Engineer: A tryptophan stands out on one strand of this site, with the binder's CDR3 loop gathered around it. It belongs to the MATH domain and coiled-coil domain-containing protein At3g58410-like, from Macadamia integrifolia.

The target sequence: MTAGAISCNHIWKIEKFSELVKEFHSSEVFTAGDHKWRVNIWPKGNREEKGKSLSLFLELNDLTTLLPGRGVYVEAQLRVVDQVNGKHVERKFTVWFNDSIKTWGWGNFLSLNSLINQSKGYLVKDVCIIEAHLQLIGAIEKLGQKLE

The starting nanobody: QVQLVESGGGVVQTGDSLMLSCTVSGHTSNLEEMGWFRQTPRKQREFVAAIIIKDGVRIYGNSVKGRFTVSRDNAKNMVYLRMNSLKPEDTAVYFCAVQNIFSIGEDEYDLTRYWGQGTQVTVSS

Predicted complex (target, then binder):
């Protein structure tokens, strides 16, 4: 049981990974705190990483625009699971998500050479497993409202 | 590329106040936030407080809200932590931390966090 803590572990199991034809794909939307999130993956890389790396980004997917001065301060870890040896590829960040910065991650999350190397366990029976662990940290002292 | 120098740590008594300061120099044009983390030997680092430079928003960890105040001197790239009503559980090494933000594409960002060497704060009973 989580006493007062706001955290979420989201697991995204991507089956038939080699059959993904779109440039990028999104996970189902999940909830952490009072906010909606999803993970975006570029299986063959975005932008300058095309053909080089798997790209992986976390997105604040709230449907309403955040007010100025509002945001979510998040400690997050994105992971590509090593299904064989447990040597996951993990990247951790702490970011103020807001109306200007709603997406954060790495274009060069995992090289394609490592991804397709069957001995490394990132693809097993054409399944790739992505995990996102989010922990909402901190409380906002300054709100955009005036006192009267 | 970014250098951080903390000062102001020391030994104080329960209930005392203390102010930490941090001077940030080097490549500072892309800083998104300035702030403070702390760590005891047996725990992972804990977020203490930060200022978001663009908006001036101040953010506090739950254990320090109401007791600690983070502030900034824009002209000198300095960040401060005023610590009031100190408790023994506030004993830790306090690290100044800043975070750059780098665009790696449209609406996509990467970031680098820089850390100071830390300054010890010890709160006696």

Analyst: That is target Trp104, numbering each chain sequentially rather than by an antibody scheme. Nearby, binder CDR2 meets target Tyr73 and Trp96, and binder Arg58 and Tyr60 pair backbones with target Glu141 and Ala139. All structures and binding effects here are a prediction model's presumably sensible estimates, not measurements.

Engineer: What does binder Leu111 to Pro, in CDR3, do?

Analyst: Predicted affinity is far higher, and this becomes the running best. Leucine touches target Val95 and Trp104; proline nestles against target Phe93, Trp104, Gly105 and Trp106. Its compact ring probably suits this aromatic patch and may stiffen the loop.

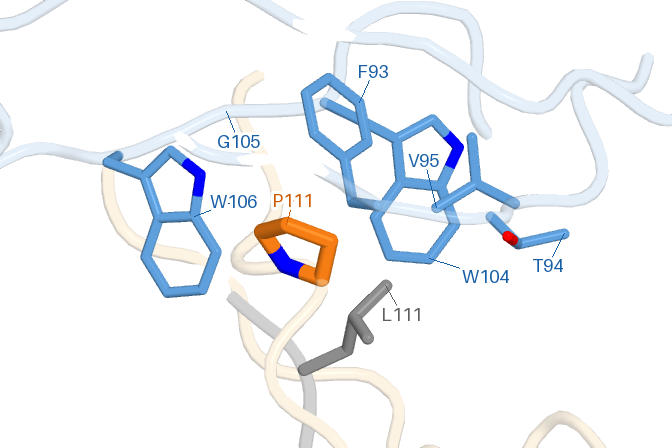
Leu111 to Pro near target Phe93, Trp104 and Trp106, with the old side chain gray, the new one orange and target residues blue. Throughout, dashed lines are the polar contacts of just the one model drawn; the description keeps to bonds found in a majority of the models.

Engineer: And Ile59 to Thr in CDR2, with Ile104 to Leu in CDR3?

Analyst: The pair comes out far behind in the prediction, with no reliable placement. Binder Ile59 normally lies against target Tyr73, Trp96 and Gly138, and binder Ile104 against target Phe57 and Trp106. Threonine is smaller and more polar, and leucine branches differently, but their effects cannot be separated.

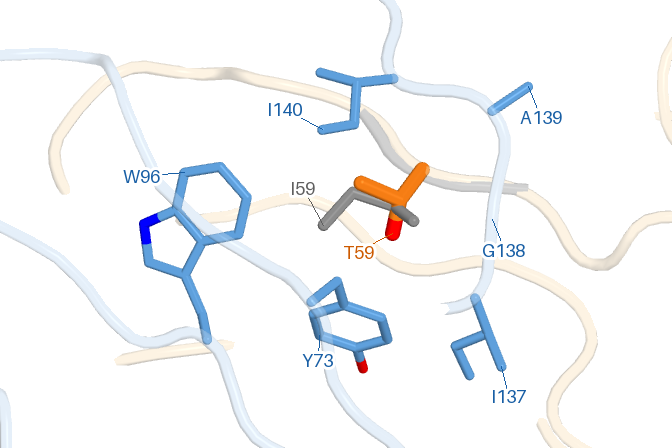
Ile59 to Thr, overlaid on the earlier pose, near target Tyr73, Trp96 and Gly138.

Engineer: How does Glu32 to Tyr in CDR1 fare?

Analyst: Computed binding goes down sharply. Glutamate only grazes the target, whereas tyrosine hydrogen-bonds to the backbone of target Trp96 and touches Trp104. Binder Asp55, Ile104 and Glu108 lose contacts, though, so accommodating the ring may disturb the other loops.

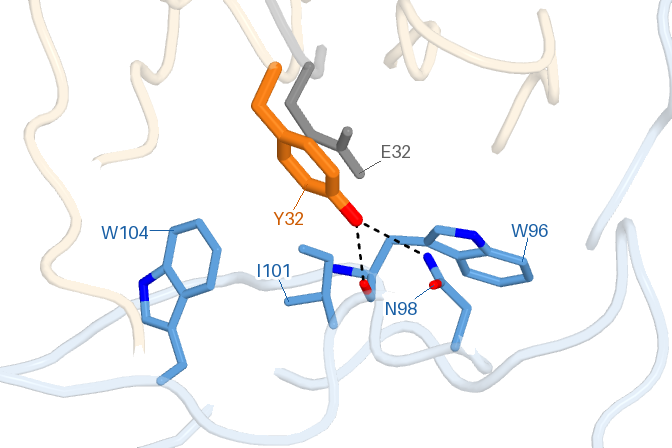
Glu32 to Tyr beside target Trp96, Ile101 and Trp104.

Engineer: What about Arg113 to Lys in CDR3?

Analyst: It is a much poorer predicted binder. Arginine hydrogen-bonds to target Tyr73 and the backbone of Thr94, while lysine keeps only the Thr94 bond. The charge is unchanged, so arginine's reach and broad, hydrogen-donating tip probably matter.

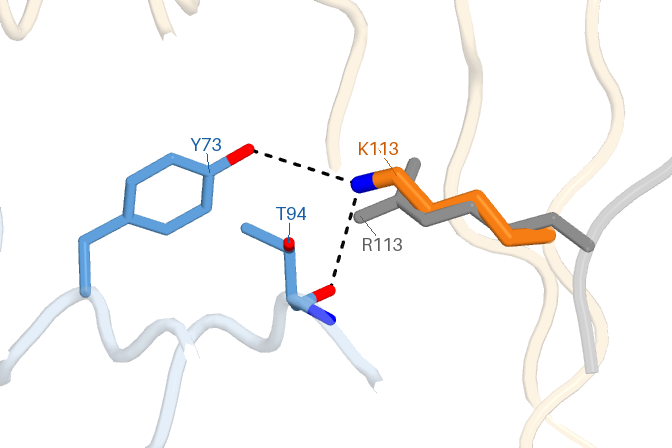
Arg113 to Lys with target Tyr73 and Thr94.

Engineer: Take Tyr109 to Ser with Arg113 to Glu, both in CDR3.

Analyst: That is far inferior by the score, and the model cannot settle on a pose. Binder Tyr109 ordinarily rests against target Ile101 and Trp104 and pairs its backbone with target Thr103 and Gly105. This step removes that ring and reverses the charge at binder position 113; either could be responsible.

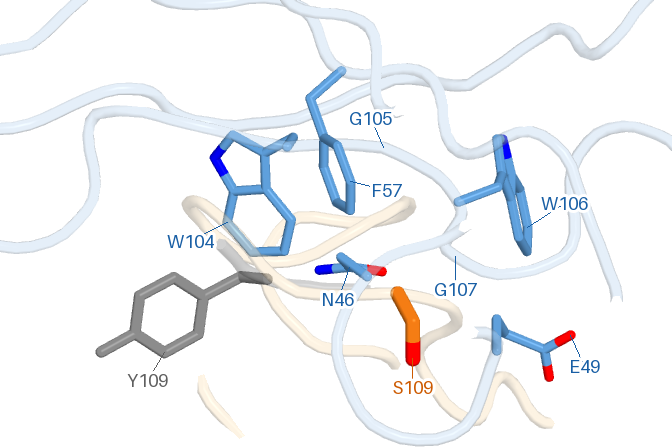
Tyr109 to Ser, overlaid on the earlier pose, near target Phe57, Trp104 and Trp106.

Engineer: And Tyr109 to Leu by itself?

Analyst: Predicted affinity is much lower. Leucine still touches target Ile101 and Trp104, but the backbone pairing disappears, and binder Ile104 leaves target Phe57 and Trp106. The flat ring seems to position the loop in a way that hydrophobicity alone does not.

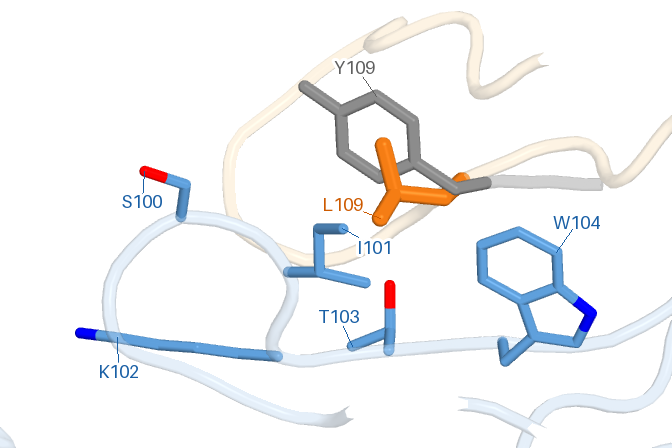
Tyr109 to Leu near target Ile101, Thr103 and Trp104.

Engineer: What happens with Gly105 to Asp in the binder's CDR3?

Analyst: It comes out behind in the prediction. Glycine merely brushes target Asn46 and Arg47, and aspartate forms a salt bridge with Arg47, so the contacts do not explain the drop. Perhaps the loop needs glycine's backbone freedom.

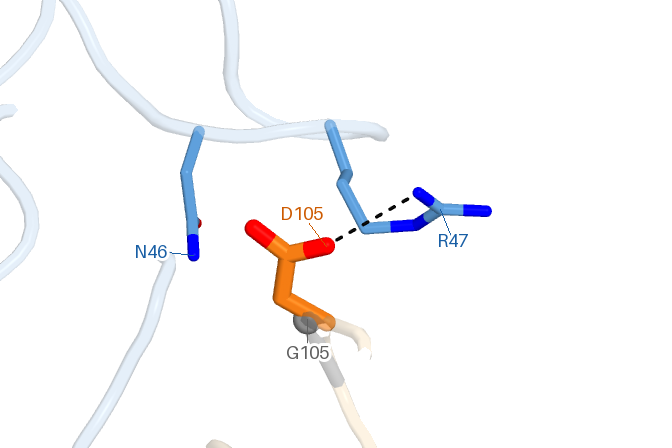
Gly105 to Asp beside target Asn46 and Arg47.

Engineer: Consider Glu33 to Tyr in CDR1, together with Ile104 to Leu.

Analyst: Computed binding goes down steeply, and no dependable pose emerges. Binder Glu33 normally hydrogen-bonds to target Tyr73, where a bulky ring might not fit. However, both steps containing binder Leu104 lose their pose, and neither isolates it, so the cause stays open.

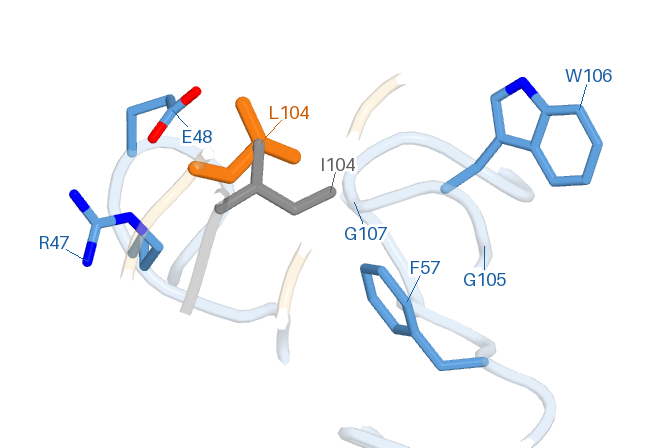
Ile104 to Leu near target Arg47, Phe57 and Trp106.

Engineer: How about Val57 to Ile in CDR2?

Analyst: The design is far inferior by the score. Both residues touch target Trp96, but binder Asp55 now loses target Gly69 and binder Ile59 loses target Gly138. The extra carbon may nudge CDR2 out of a close fit.

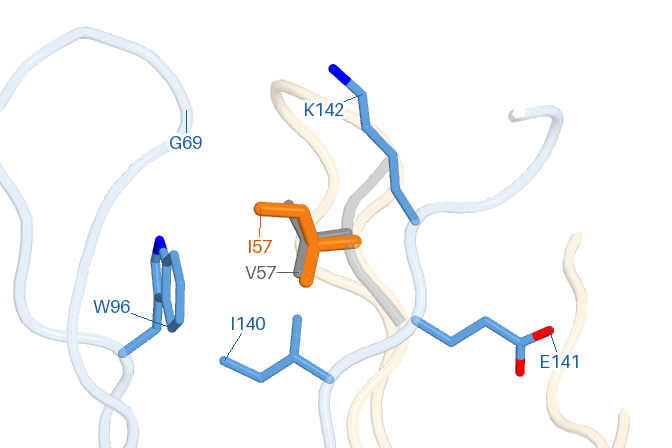
Val57 to Ile near target Gly69, Trp96 and Ile140.

Engineer: And Glu108 to Tyr in CDR3?

Analyst: It comes out well behind in the prediction. Glutamate lies against target Trp42, Phe57 and Thr103. Tyrosine instead meets target Ile101 and Trp104 and pairs with the backbone of Thr103 and Gly105. Those are binder Tyr109's partners in the running best, suggesting that the loop slips by one residue.

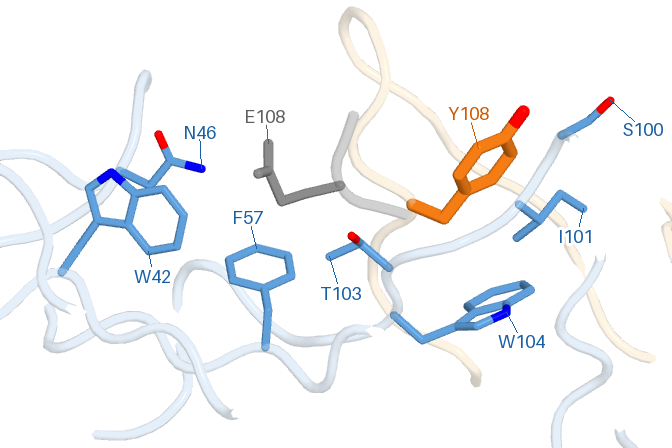
Glu108 to Tyr among target Trp42, Phe57, Thr103 and Trp104.

Engineer: What does Ile59 to Leu do?

Analyst: Predicted affinity is far lower. Leucine keeps target Tyr73 and Trp96 but misses Gly138, and binder Arg113 loses its hydrogen bond to target Tyr73. The two side chains are isomers, which points to shape as the likely requirement.

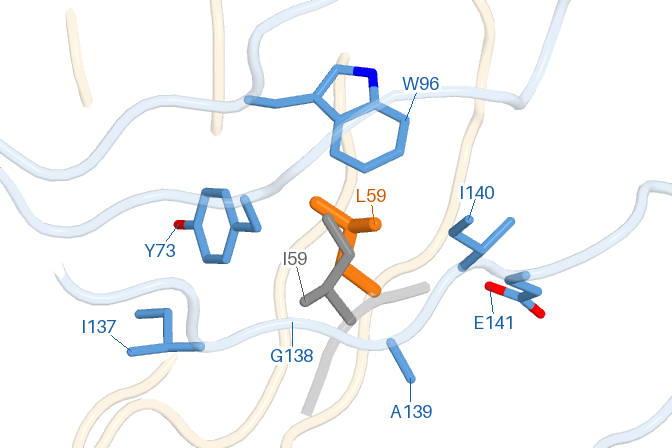
Ile59 to Leu with target Tyr73, Trp96 and Gly138.

Engineer: And Tyr109 to Val combined with Arg113 to Ser?

Analyst: This is a far poorer predicted binder, and its placement is uncertain. It gives up the ring beside target Trp104 and the long side chain reaching target Tyr73 and Thr94. The result agrees with the single mutations at these positions, without showing which matters more.

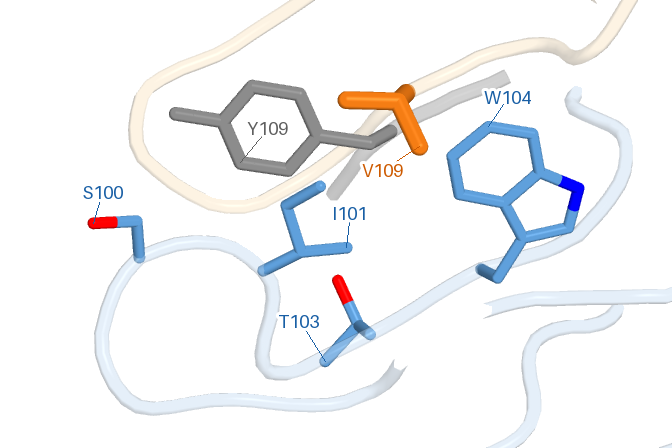
Tyr109 to Val near target Ile101, Thr103 and Trp104.

Engineer: What about Gln99 to His with Pro111 to Val, both in CDR3?

Analyst: Computed binding goes down by a wide margin. Glutamine hydrogen-bonds to the backbone of target Thr94, which histidine hardly reaches. Valine keeps only target Trp104 from proline's aromatic patch. Either loss could account for the result.

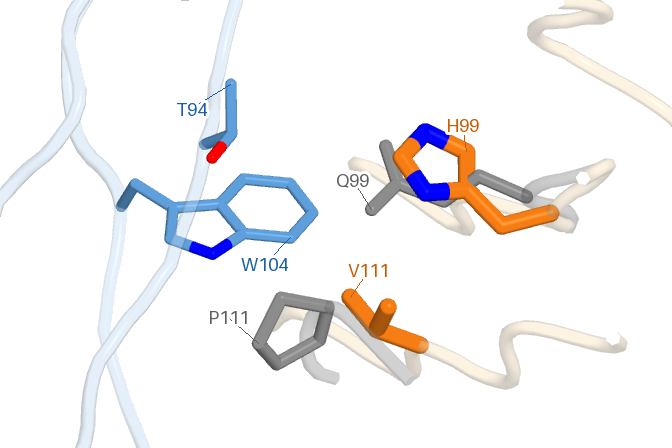
Pro111 to Val and Gln99 to His, with the old binder overlaid on the new pose, near target Thr94 and Trp104.

Engineer: How does binder Ile104 to Val fare?

Analyst: It comes out ahead in the prediction and becomes the running best. Valine keeps the backbone hydrogen bond to target Asn46 and the contact with Phe57, while letting go of Trp106. No new contact explains the gain, though a smaller branched side chain may sit more easily here. Losing that Trp106 contact therefore probably does not by itself explain the earlier drops.

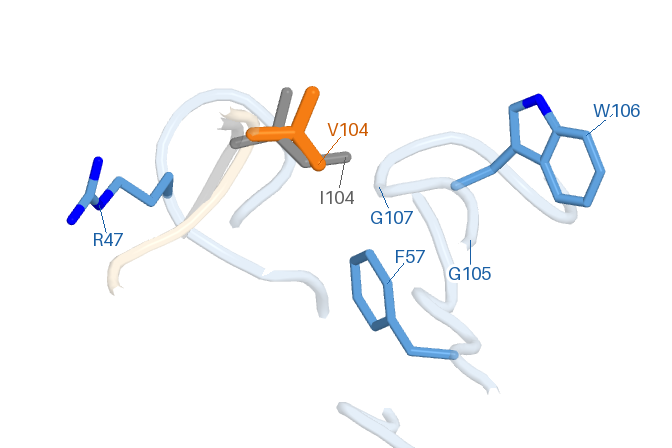
Ile104 to Val near target Arg47, Phe57 and Trp106.

Engineer: And Asn100 to Leu with Asp110 to Glu, both in CDR3?

Analyst: The pair is superior by the score, and both mutations enter the running best. Neither residue at binder position 100 has a stable target contact. The longer glutamate rests against target Trp106, which aspartate only skims. Binder Asp55 also gains hydrogen bonds to target Trp96 and Asn98, while binder Lys54 loses its bond to target Ser100. Glutamate's reach is a plausible cause, but leucine could be shaping the loop, so neither gets sole credit.

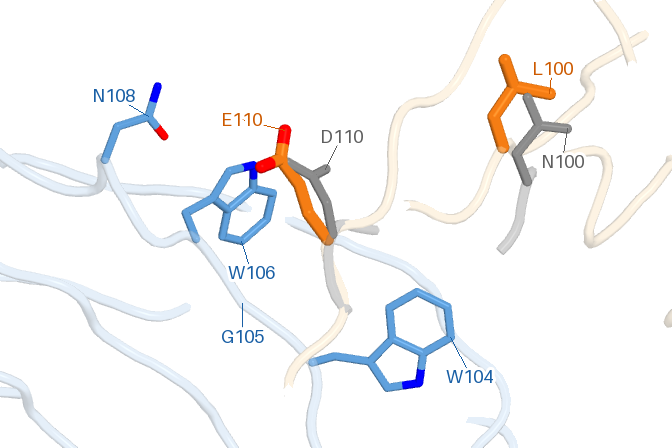
Asp110 to Glu and Asn100 to Leu, with target Trp104, Trp106 and Asn108.

Engineer: What about Arg58 to Tyr in CDR2?

Analyst: Predicted affinity is about the same, so the running best keeps arginine. Both residues touch target Glu141 and pair with its backbone, and tyrosine also reaches target Leu143. This position probably contributes mainly through its backbone.

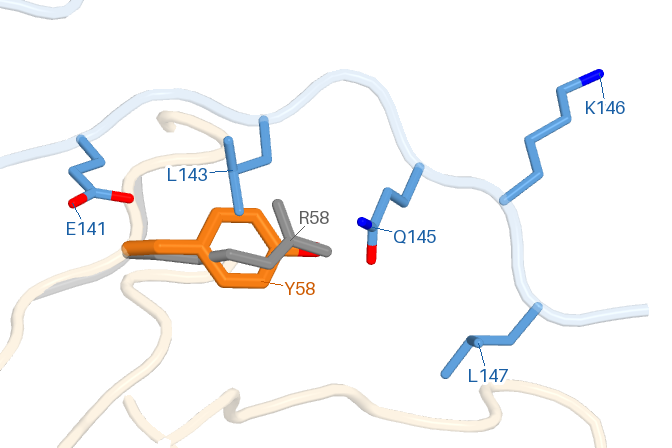
Arg58 to Tyr beside target Glu141 and Leu143.

Engineer: And Ile59 to Tyr?

Analyst: Computed binding goes down heavily. Tyrosine keeps target Tyr73 and Trp96, hydrogen-bonds to the latter and reaches Ile140. Like leucine, however, it misses target Gly138, and binder Asp55 loses its bonds to target Trp96 and Asn98. Isoleucine's particular shape again appears to seat CDR2 better.

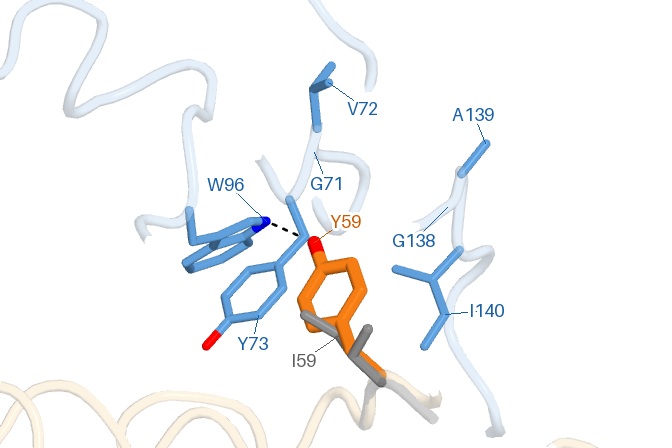
Ile59 to Tyr among target Tyr73, Trp96, Gly138 and Ile140.

Engineer: What does Gly56 to Thr in CDR2, with Pro111 to Trp, do?

Analyst: It makes a much poorer predicted binder. Binder position 56 stays at the fringe of the interface. Tryptophan touches target Trp104, Gly105 and Trp106 but loses proline's contacts with Phe93 and Val95, and binder Val104 loses its bond to target Asn46. The large ring may displace CDR3, although replacing the glycine could also strain CDR2.

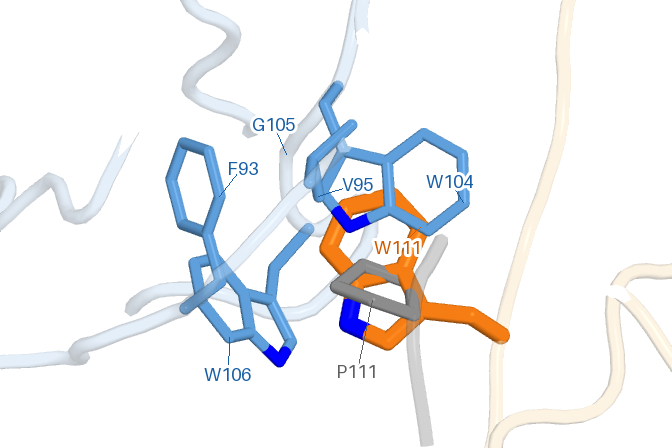
Pro111 to Trp near target Phe93, Val95, Trp104 and Trp106.

Engineer: Which design is the best overall?

Analyst: The one carrying Leu111 to Pro, Ile104 to Val, Asn100 to Leu and Asp110 to Glu, all in CDR3. It comes out far ahead of the start in the prediction, with a confidently modelled interface.

Its sequence: QVQLVESGGGVVQTGDSLMLSCTVSGHTSNLEEMGWFRQTPRKQREFVAAIIIKDGVRIYGNSVKGRFTVSRDNAKNMVYLRMNSLKPEDTAVYFCAVQLIFSVGEDEYEPTRYWGQGTQVTVSS

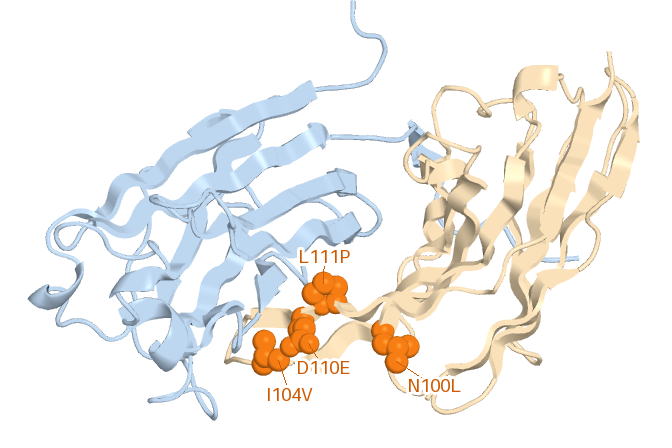
The whole final complex, with the target pale blue, the binder pale orange and the side chains that differ from the start as orange spheres.

Engineer: So what does this target want from a binder?

Analyst: The predictions favor a closely fitted CDR3 around target Trp104. That means compact proline at binder position 111 against target Phe93 and Trp106, and tyrosine at binder 109, its backbone paired with target Thr103 and Gly105. Beside target Phe57, they favor small, branched valine at binder 104 and glutamate at 108, with glycine retained at 105. Binder Glu110 and Leu100 are supported only as a pair.

Around target Tyr73 and Trp96, they favor isoleucine at binder 59 and valine at 57. Binder Arg113 is preferred to lysine, although in the final model it retains only the bond to target Thr94. Binder Glu33 and Gln99 supply hydrogen bonds to target Tyr73 and Thr94, but neither is mutated alone. Binder position 58 accepts arginine or tyrosine, with its backbone paired to target Glu141.

The predictions argue against tyrosine at binder 32, 59 or 108, and against assuming that similar side chains are interchangeable. A new hydrogen bond or salt bridge does not ensure better predicted binding here, and preserving how the loops sit appears to matter more.